A methionine on a helix of the target, a TonB family protein from Brevundimonas sp., marks the site of this nanobody design. Binding effects described here, like the structures, are computed rather than measured.

Target: MREPPRASLIRNPSWERQPTAEQMMRAYPGRALERGVAGSVALNCLVAADGVVSGCAVTGETPTGNGFGPAAQRLSRFFRVNPRTVDGAAEGSRVVINLRFVPPAE

Starting nanobody: EVKLVESGGGLVQPGGSLRLSCAASGSISSLAAMGWYRQTPGKQRDLVADIFLGVIEIYGDSVKGRFTISRDNTKNTVYLQMNSLKPEDTAVYYCYGRDETGNKYWGQGTQVTVSS

Modelled complex:
């Protein structure tokens, strides 16, 4: 018995649902895209009963001031972890989402 | 109808690098996403990296900063550059794809072993 489950942390989730191509394209911050700026965001989110994530906190954002944090948060509603990707139900766990926005090559 | 063929697995020393590739073949228009999961004995398959249309990448927390996913959309081919490899990266690495309608495809897996 290593530790009591409080807020289990899923670092490498098995995604049941992820954003569509259209949702992803719309999420890229417009000014960052025009300027060709790439960005990285780390989120920490609560897993709900059906595996949908919510309450995502931005735990890392590089660079700041380009809208990547809020963009990642808006995308988060389209993610669902497999409700059975951990030992038992995933509900009540926290999940890490590490996103990198990469401008299209010309 | 879609086949995913992995290559590039093998034995490598800690701190070393390895590059995996996965080509989708068969009659398909395109895959919306491609990526990699990995599995160790007695555990579930875990996300390594996923790439959507070449513009958004998602990484497992244990590999971010060390692994880089990239995709050649014209060939439906995905690559995984694995740097700073550790013994805990030892696993079977499965190529993964999802088409526009949500159908999922898995490769047969390639073994990566990180050991002295």
């Amino acid at each position: 018995m290593r530790e009591p489950p409080r807020a289990s942390l899923i670092r490498n989730p098995s995604w049941e649902r992820q954003p569509t191509a259209e949702q992803m394209m719309r999420a890229y911050p417009g000014r960052a895209l025009e300027r060709g700026v790439a960005g990285s965001v780390a989120l920490n989110c609560l897993v709900a009963a059906d595996g949908v994530v919510s309450g995502c906190a931005v735990t890392g954002e590089t660079p700041t001031g380009n809208g990547f944090g809020p963009a990642a948060q808006r995308l988060s509603r389209f993610f669902r972890v497999n409700p059975r990707t951990v030992d038992g139900a995933a509900e009540g766990s926290r999940v890490v989402i590490n996103l990198r926005f990469v401008p299209p090559a010309e | 109808e879609v086949k995913l063929v992995e290559s590039g697995g093998g034995l490598v020393q800690p701190g070393g690098s390895l590059r995996l590739s996965c080509a989708a073949s068969g009659s398909i228009s395109s895959l919306a996403a491609m990526g990699w999961y990995r599995q160790t004995p007695g555990k579930q398959r875990d996300l390594v990296a996923d790439i959507f249309l070449g513009v958004i990448e998602i990484y497992g927390d244990s590999v971010k900063g060390r692994f880089t996913i990239s995709r050649d959309n014209t060939k439906n081919t995905v690559y995984l550059q694995m740097n700073s490899l550790k013994p805990e990266d030892t696993a079977v690495y499965y190529c993964y794809g999802r088409d526009e309608t949500g159908n999922k495809y898995w490769g047969q897996g390639t073994q990566v072993t990180v050991s002295s």

Numbering is sequential along each chain, not by an antibody scheme. That methionine, the target's Met24, meets the binder's CDR2, which also pairs backbone to backbone with the target strand around Arg100. Each mutant is built on and compared with the reference, the best design so far. All mutations are in the binder.

## Mutant 1

Q: What do F52I and G54S do in CDR2?

A: Predicted affinity is higher, and both are carried forward. Phe52 lay against the target's Gln18 and Met24, whereas Ile52 meets Ala21 and Met24, so a compact hydrophobic side chain may suit this helix. Ser54, like the glycine, only grazes the target's Val102. Neither mutation is tested alone.

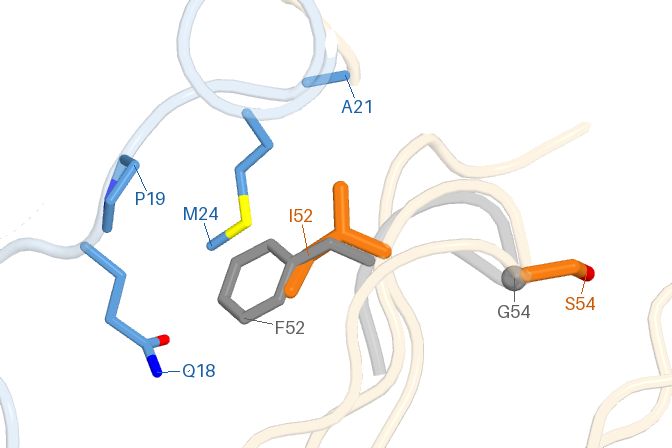
F52I and G54S near target Gln18, Ala21 and Met24, with old side chains gray, new ones orange and target residues blue. Only one of the repeated predictions is pictured each time, with dashes for its possible hydrogen bonds; the text goes by what most predictions agree on, which may be fewer bonds.

## Mutant 2

Q: How do I56Y and E57L fare in CDR2?

A: Computed binding is about level, so the reference stays. Tyr56 keeps the isoleucine's contacts with target Met24 and Phe101, reaches Ala27 and Tyr28, and adds hydrogen bonds to backbone. Leu57 retains the backbone bond to target Arg100 but gives up the salt bridge. Gain and loss may cancel.

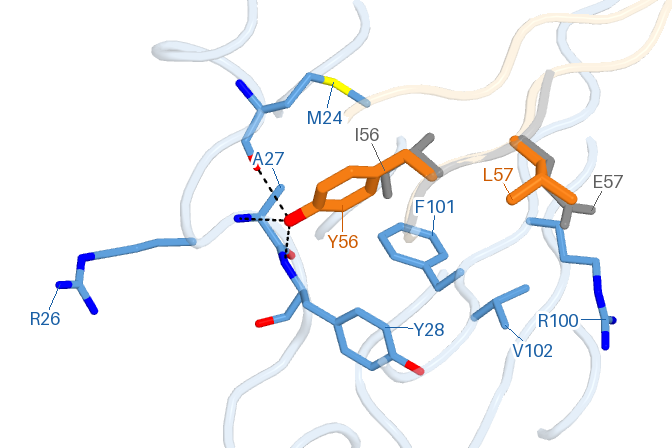
I56Y and E57L with target Met24, Tyr28, Arg100 and Phe101.

## Mutant 3

Q: What about A32D in CDR1 with V55L in CDR2?

A: The pair is favored by the calculation and joins the reference. Asp32 touches target Ala21, where alanine had no steady contact. The longer Leu55 adds target Pro104 while keeping Met25 and the backbone bond to Val102. Binder Arg98 also gains a bond to the target's Gln18 backbone. Any of these could contribute.

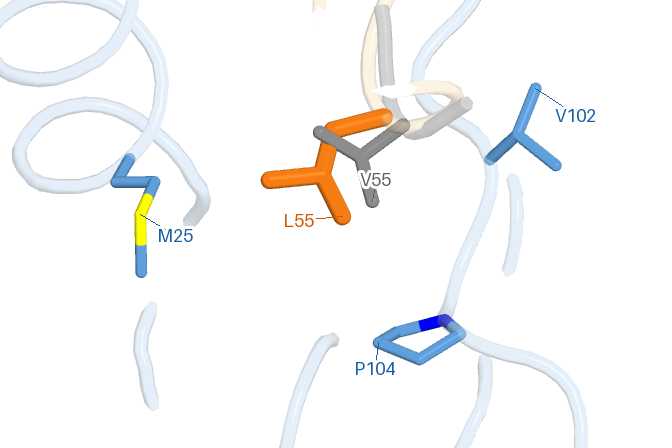
V55L with target Met25, Val102 and Pro104.

## Mutant 4

Q: What follows from D50Q in CDR2 and Y96Q in CDR3?

A: Predicted affinity hardly moves, and neither is kept. Gln50 hydrogen-bonds to target Gln18 as aspartate did, suggesting that charge is unnecessary there. Tyr96 only brushed Gln18, so little is lost when Gln96 makes no steady contact.

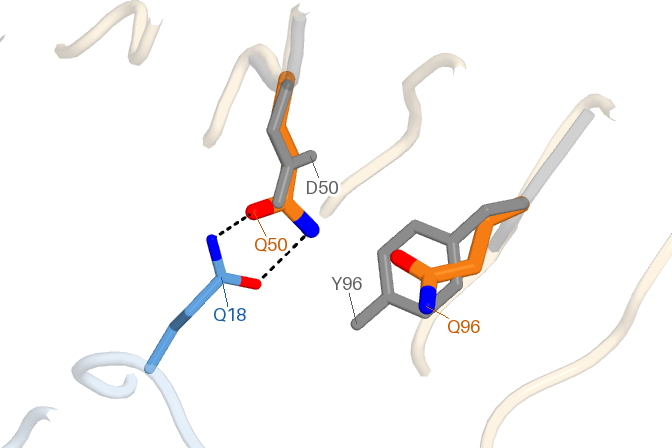
D50Q and Y96Q with target Gln18.

## Mutant 5

Q: What happens with E57G and Y59N in CDR2?

A: Computed binding goes down sharply, and the reference stands. Glu57 and Tyr59 paired through their backbones with target Arg100 and Asn98, but the mutant has no reliable placement. Glycine removes the salt bridge, and both new residues are poor strand formers, which may loosen the pairing.

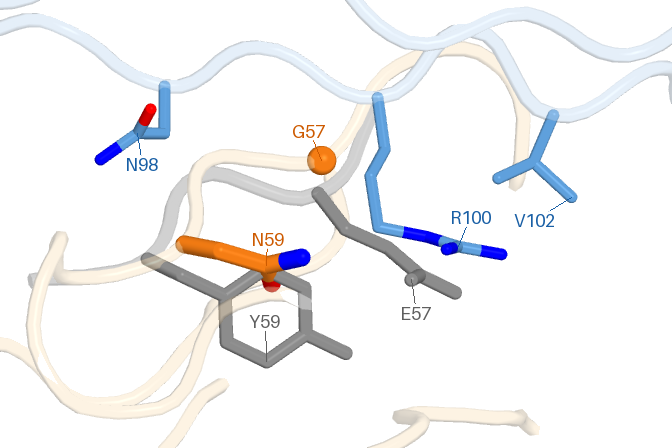
E57G and Y59N with target Asn98, Arg100 and Val102.

## Mutant 6

Q: What do I56L in CDR2 and G102L in CDR3 change?

A: They are predicted to strengthen binding, and both enter the reference. Leu56 adds target Leu99 to the isoleucine's Met24 and Phe101. Leu102 rests on target Thr20, where glycine had no steady contact, and binder Leu53 and Leu55 now reach Met24. Fuller hydrophobic packing is a plausible cause, though the credit cannot be divided.

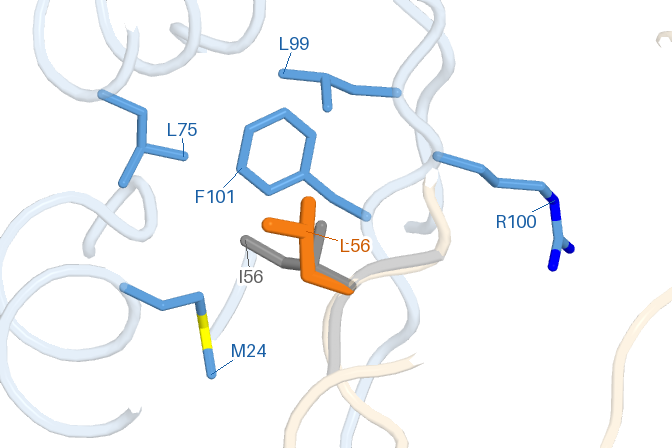
I56L with target Met24, Leu75, Leu99 and Phe101.

## Mutant 7

Q: How does L55Y in CDR2 combine with R98G in CDR3?

A: The pair is strongly disfavored by the calculation and is dropped. The binder shifts, and Tyr55 merely skims target Tyr28, losing leucine's packing and its backbone bond to Val102. Gly98 loses arginine's bonds to the backbone of target Gln18 and Pro19. Either the bulky ring or the missing arginine could be responsible.

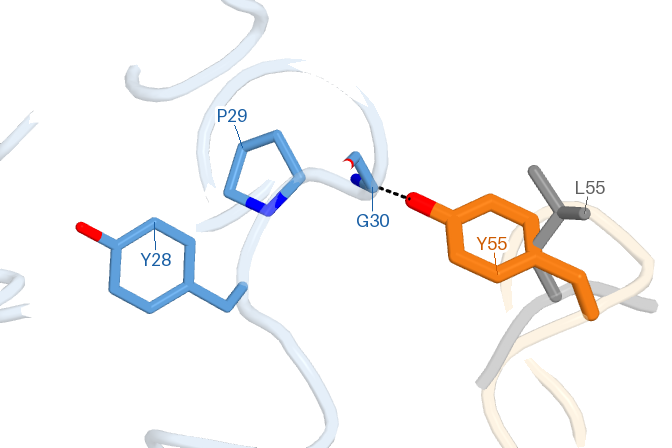
L55Y with target Tyr28, Pro29 and Gly30, the old binder overlaid on the new pose.

## Mutant 8

Q: What comes of I52P and L53P in CDR2?

A: Predicted affinity is far lower, so the reference stays. Ile52 and Leu53 together covered target Pro19, Ala21, Met24 and Met25, whereas the mutant finds no dependable pose. Adjacent prolines restrict the backbone and remove its amide hydrogens, probably distorting the loop.

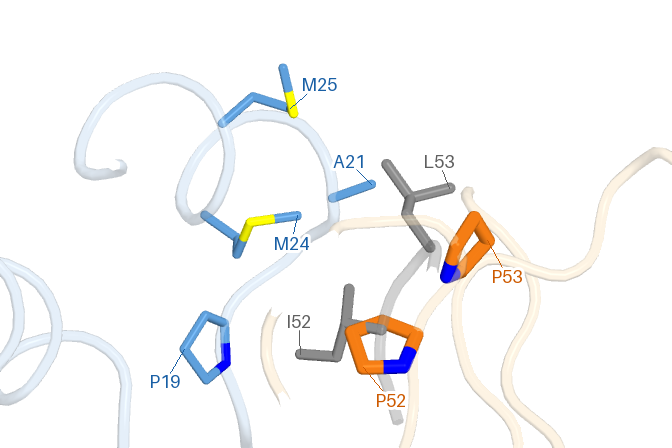
I52P and L53P overlaid on the earlier pose, with target Pro19, Ala21, Met24 and Met25.

## Mutant 9

Q: What is the effect of S54D in CDR2 and K104E in CDR3?

A: The calculation is indifferent, and neither is retained. Asp54 stays at the fringe of target Val102, like serine. Glu104 loses lysine's hydrogen bond to the target's Glu16 backbone, which suggests that this bond contributes little.

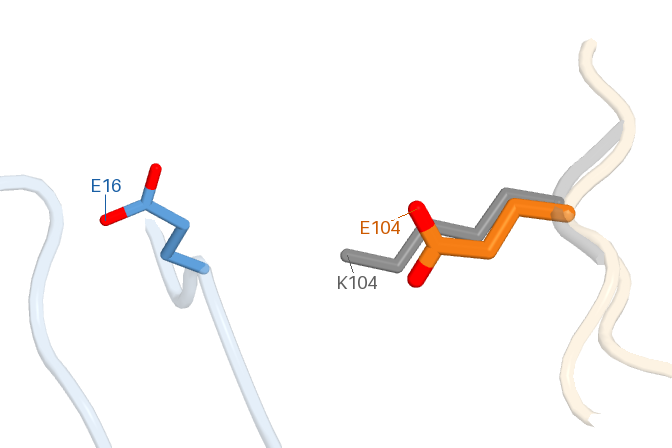
K104E with target Glu16.

## Mutant 10

Q: Where do D50N and I52V in CDR2 lead?

A: Computed binding holds steady, as does the reference. Asn50 preserves the hydrogen bond to target Gln18. The shorter Val52 lets go of target Pro19 but keeps Ala21 and Met24, apparently enough packing for this position.

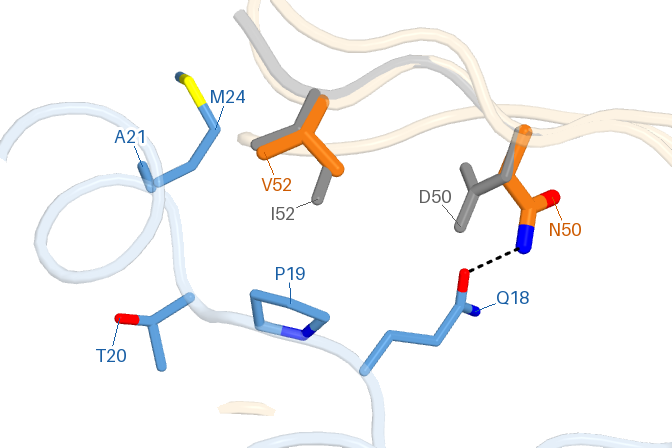
D50N and I52V with target Gln18, Pro19, Ala21 and Met24.

## Mutant 11

Q: How about D50Y and Y59F in CDR2?

A: Predicted affinity is essentially unchanged, and neither is adopted. Tyr50 still hydrogen-bonds to target Gln18 and now also leans on it. Phe59 keeps the bonds to target Asn98, which use the binder's backbone and so need no hydroxyl.

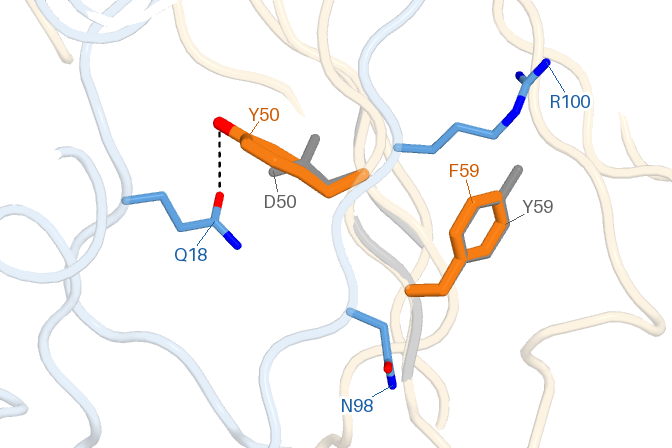
D50Y and Y59F with target Gln18, Asn98 and Arg100.

## Mutant 12

Q: What do E57K in CDR2 and R98Y in CDR3 bring?

A: They are predicted to weaken binding greatly and are discarded. No credible pose emerges. Lysine would put a positive charge beside target Arg100, where glutamate formed a salt bridge, and tyrosine is unlikely to reproduce arginine's bonds to the target's Gln18 and Pro19 backbone. Either could explain the drop.

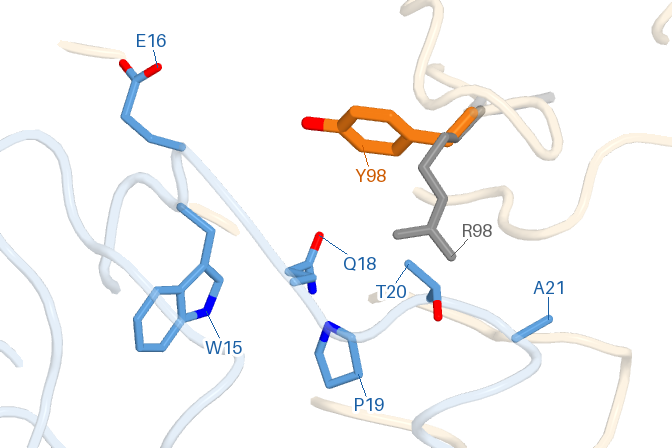
R98Y overlaid on the earlier pose, with target Glu16, Gln18 and Pro19.

## Mutant 13

Q: How do I52V and L56F perform in CDR2?

A: The calculation rates them about even with the reference, which stays. Val52 again gives up target Pro19. Phe56 keeps target Met24 and Phe101 and trades Leu99 for Met25 and Tyr28, while binder Leu53 and Leu55 lose Met24. The ring seems to rearrange the packing without improving it.

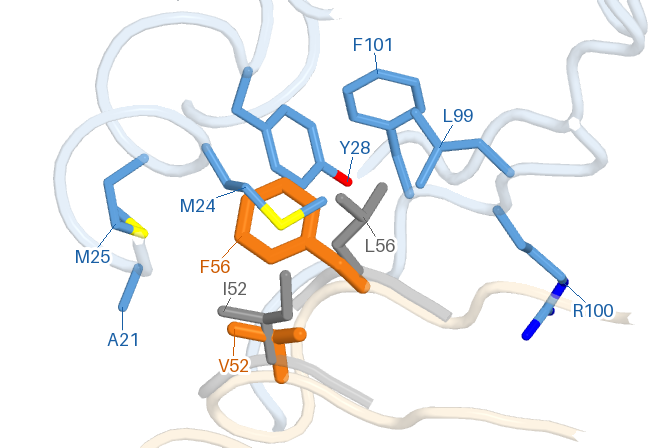
I52V and L56F with target Ala21, Met24, Met25, Tyr28 and Phe101.

## Mutant 14

Q: What results from L53F and L56E in CDR2?

A: Computed binding falls steeply, and both are set aside. The mutant cannot be placed with confidence. Leu56 sat among target Met24, Leu99 and Phe101, where burying a charge would be costly. Phe53 might also crowd the target helix that leucine lay against.

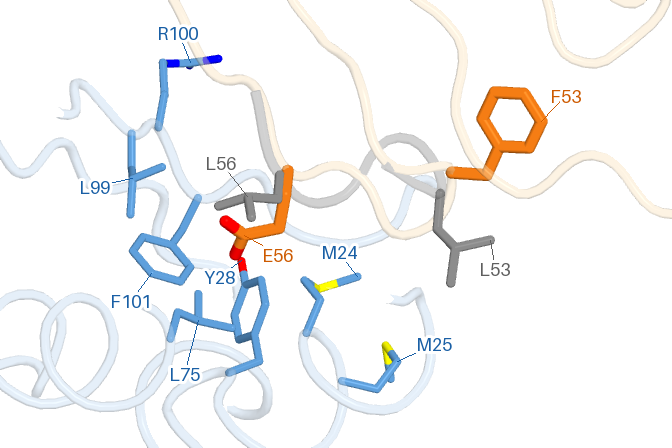
L53F and L56E overlaid on the earlier pose, with target Met24, Met25, Leu99 and Phe101.

## Mutant 15

Q: What do A33I in CDR1 and L53G in CDR2 do?

A: Predicted affinity stays much the same, and the reference is unchanged. Ile33 gains a contact with target Gln18. Gly53 gives up leucine's packing on target Ala21, Met24 and Met25, while binder Asp32 bonds to the Ala21 backbone and Leu55 reaches target Pro103. These additions may compensate.

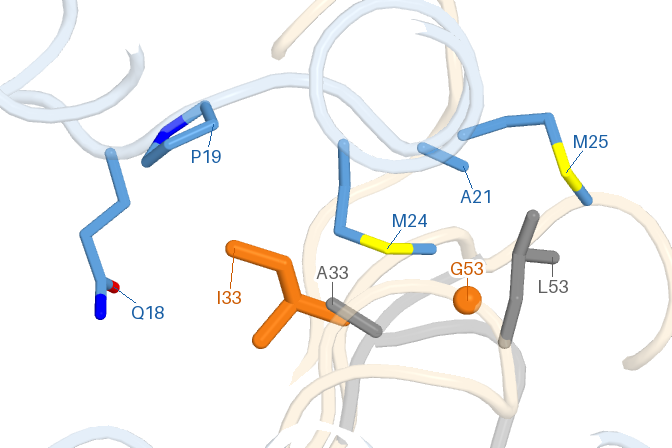
A33I and L53G with target Gln18, Ala21, Met24 and Met25.

## Mutant 16

Q: And L53G with S54D in CDR2?

A: Computed binding is again level, and neither is kept. Gly53 and Asp54 scarcely touch the target, and the same new contacts from binder Asp32 and Leu55 appear. Leucine at 53 thus looks dispensable even without Ile33.

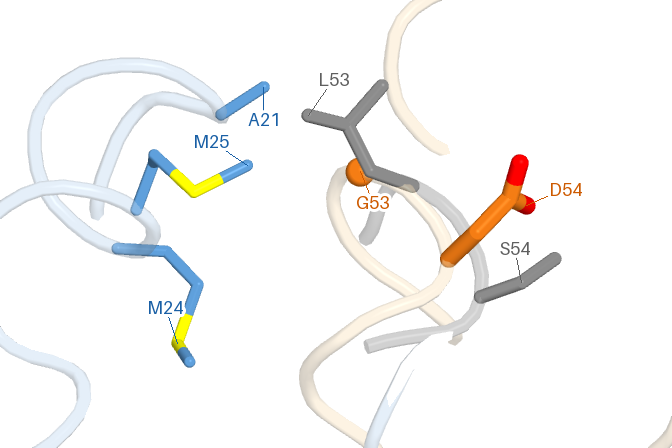
L53G and S54D with target Ala21, Met24 and Met25.

## Mutant 17

Q: What happens with I52Q and Y59Q in CDR2?

A: Predicted affinity is much lower, and the reference remains. Polar Gln52 loses isoleucine's hold on target Ala21 and Met24 and only brushes Gln18 and Pro19. Gln59 keeps its backbone bonds to target Asn98. The contacts point toward position 52, though the mutations are not separated.

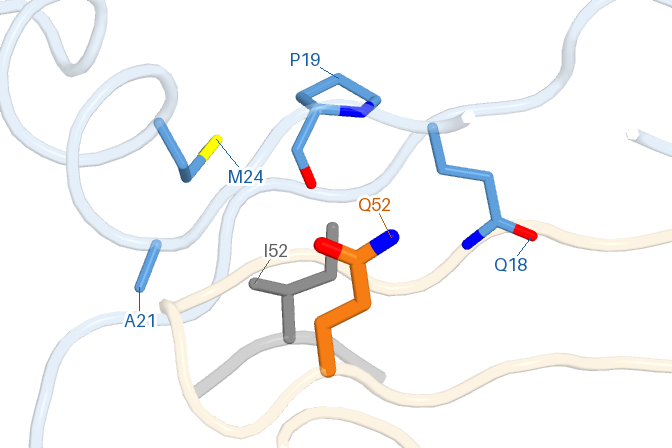
I52Q with target Gln18, Pro19, Ala21 and Met24.

## What this target wants

The best design is mutant 6, carrying A32D, F52I, G54S, V55L, I56L and G102L. Its predicted binding is far stronger than the start's, and its modelled interface is confident.

Final nanobody: EVKLVESGGGLVQPGGSLRLSCAASGSISSLDAMGWYRQTPGKQRDLVADIILSLLEIYGDSVKGRFTISRDNTKNTVYLQMNSLKPEDTAVYYCYGRDETLNKYWGQGTQVTVSS

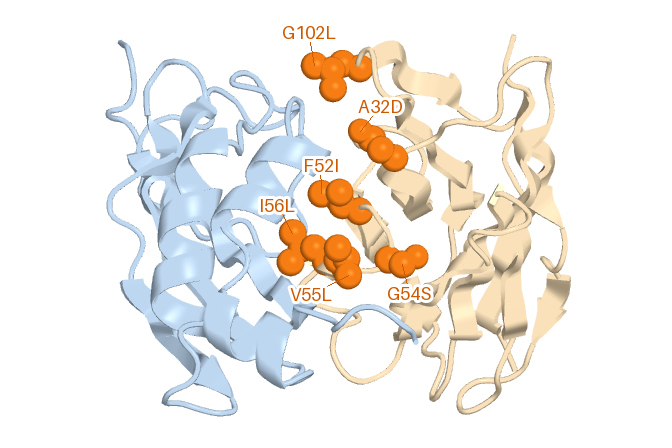
The final complex, target pale blue and binder pale orange, with side chains that differ from the start as orange spheres.

The predictions favor hydrophobic CDR2 side chains around target Met24: isoleucine or valine at binder position 52, leucine at 55, and leucine or an aromatic ring at 56. They also favor intact backbone pairing from binder positions 55, 57 and 59 to target Val102, Arg100 and Asn98, with glutamate at 57 (leucine is tolerated alongside Tyr56) and an aromatic residue at 59.

Binder Arg98, which bonds to the target's backbone, appears worth keeping, and Asp32 and Leu102 add contacts at the helix edge. Framework residues Leu47, Asp61 and Ser62 hold the target loop from Arg11 to Pro13, though no mutant tests them. Binder positions 50, 54 and 104 look permissive, and 53 accepts glycine.

The calculation disfavors designs with prolines at 52 and 53, glutamine at 52, tyrosine at 55, glutamate at 56, glycine or lysine at 57, amide side chains at 59, or no arginine at 98. Each warning comes from a double mutant, so individual blame remains an inference.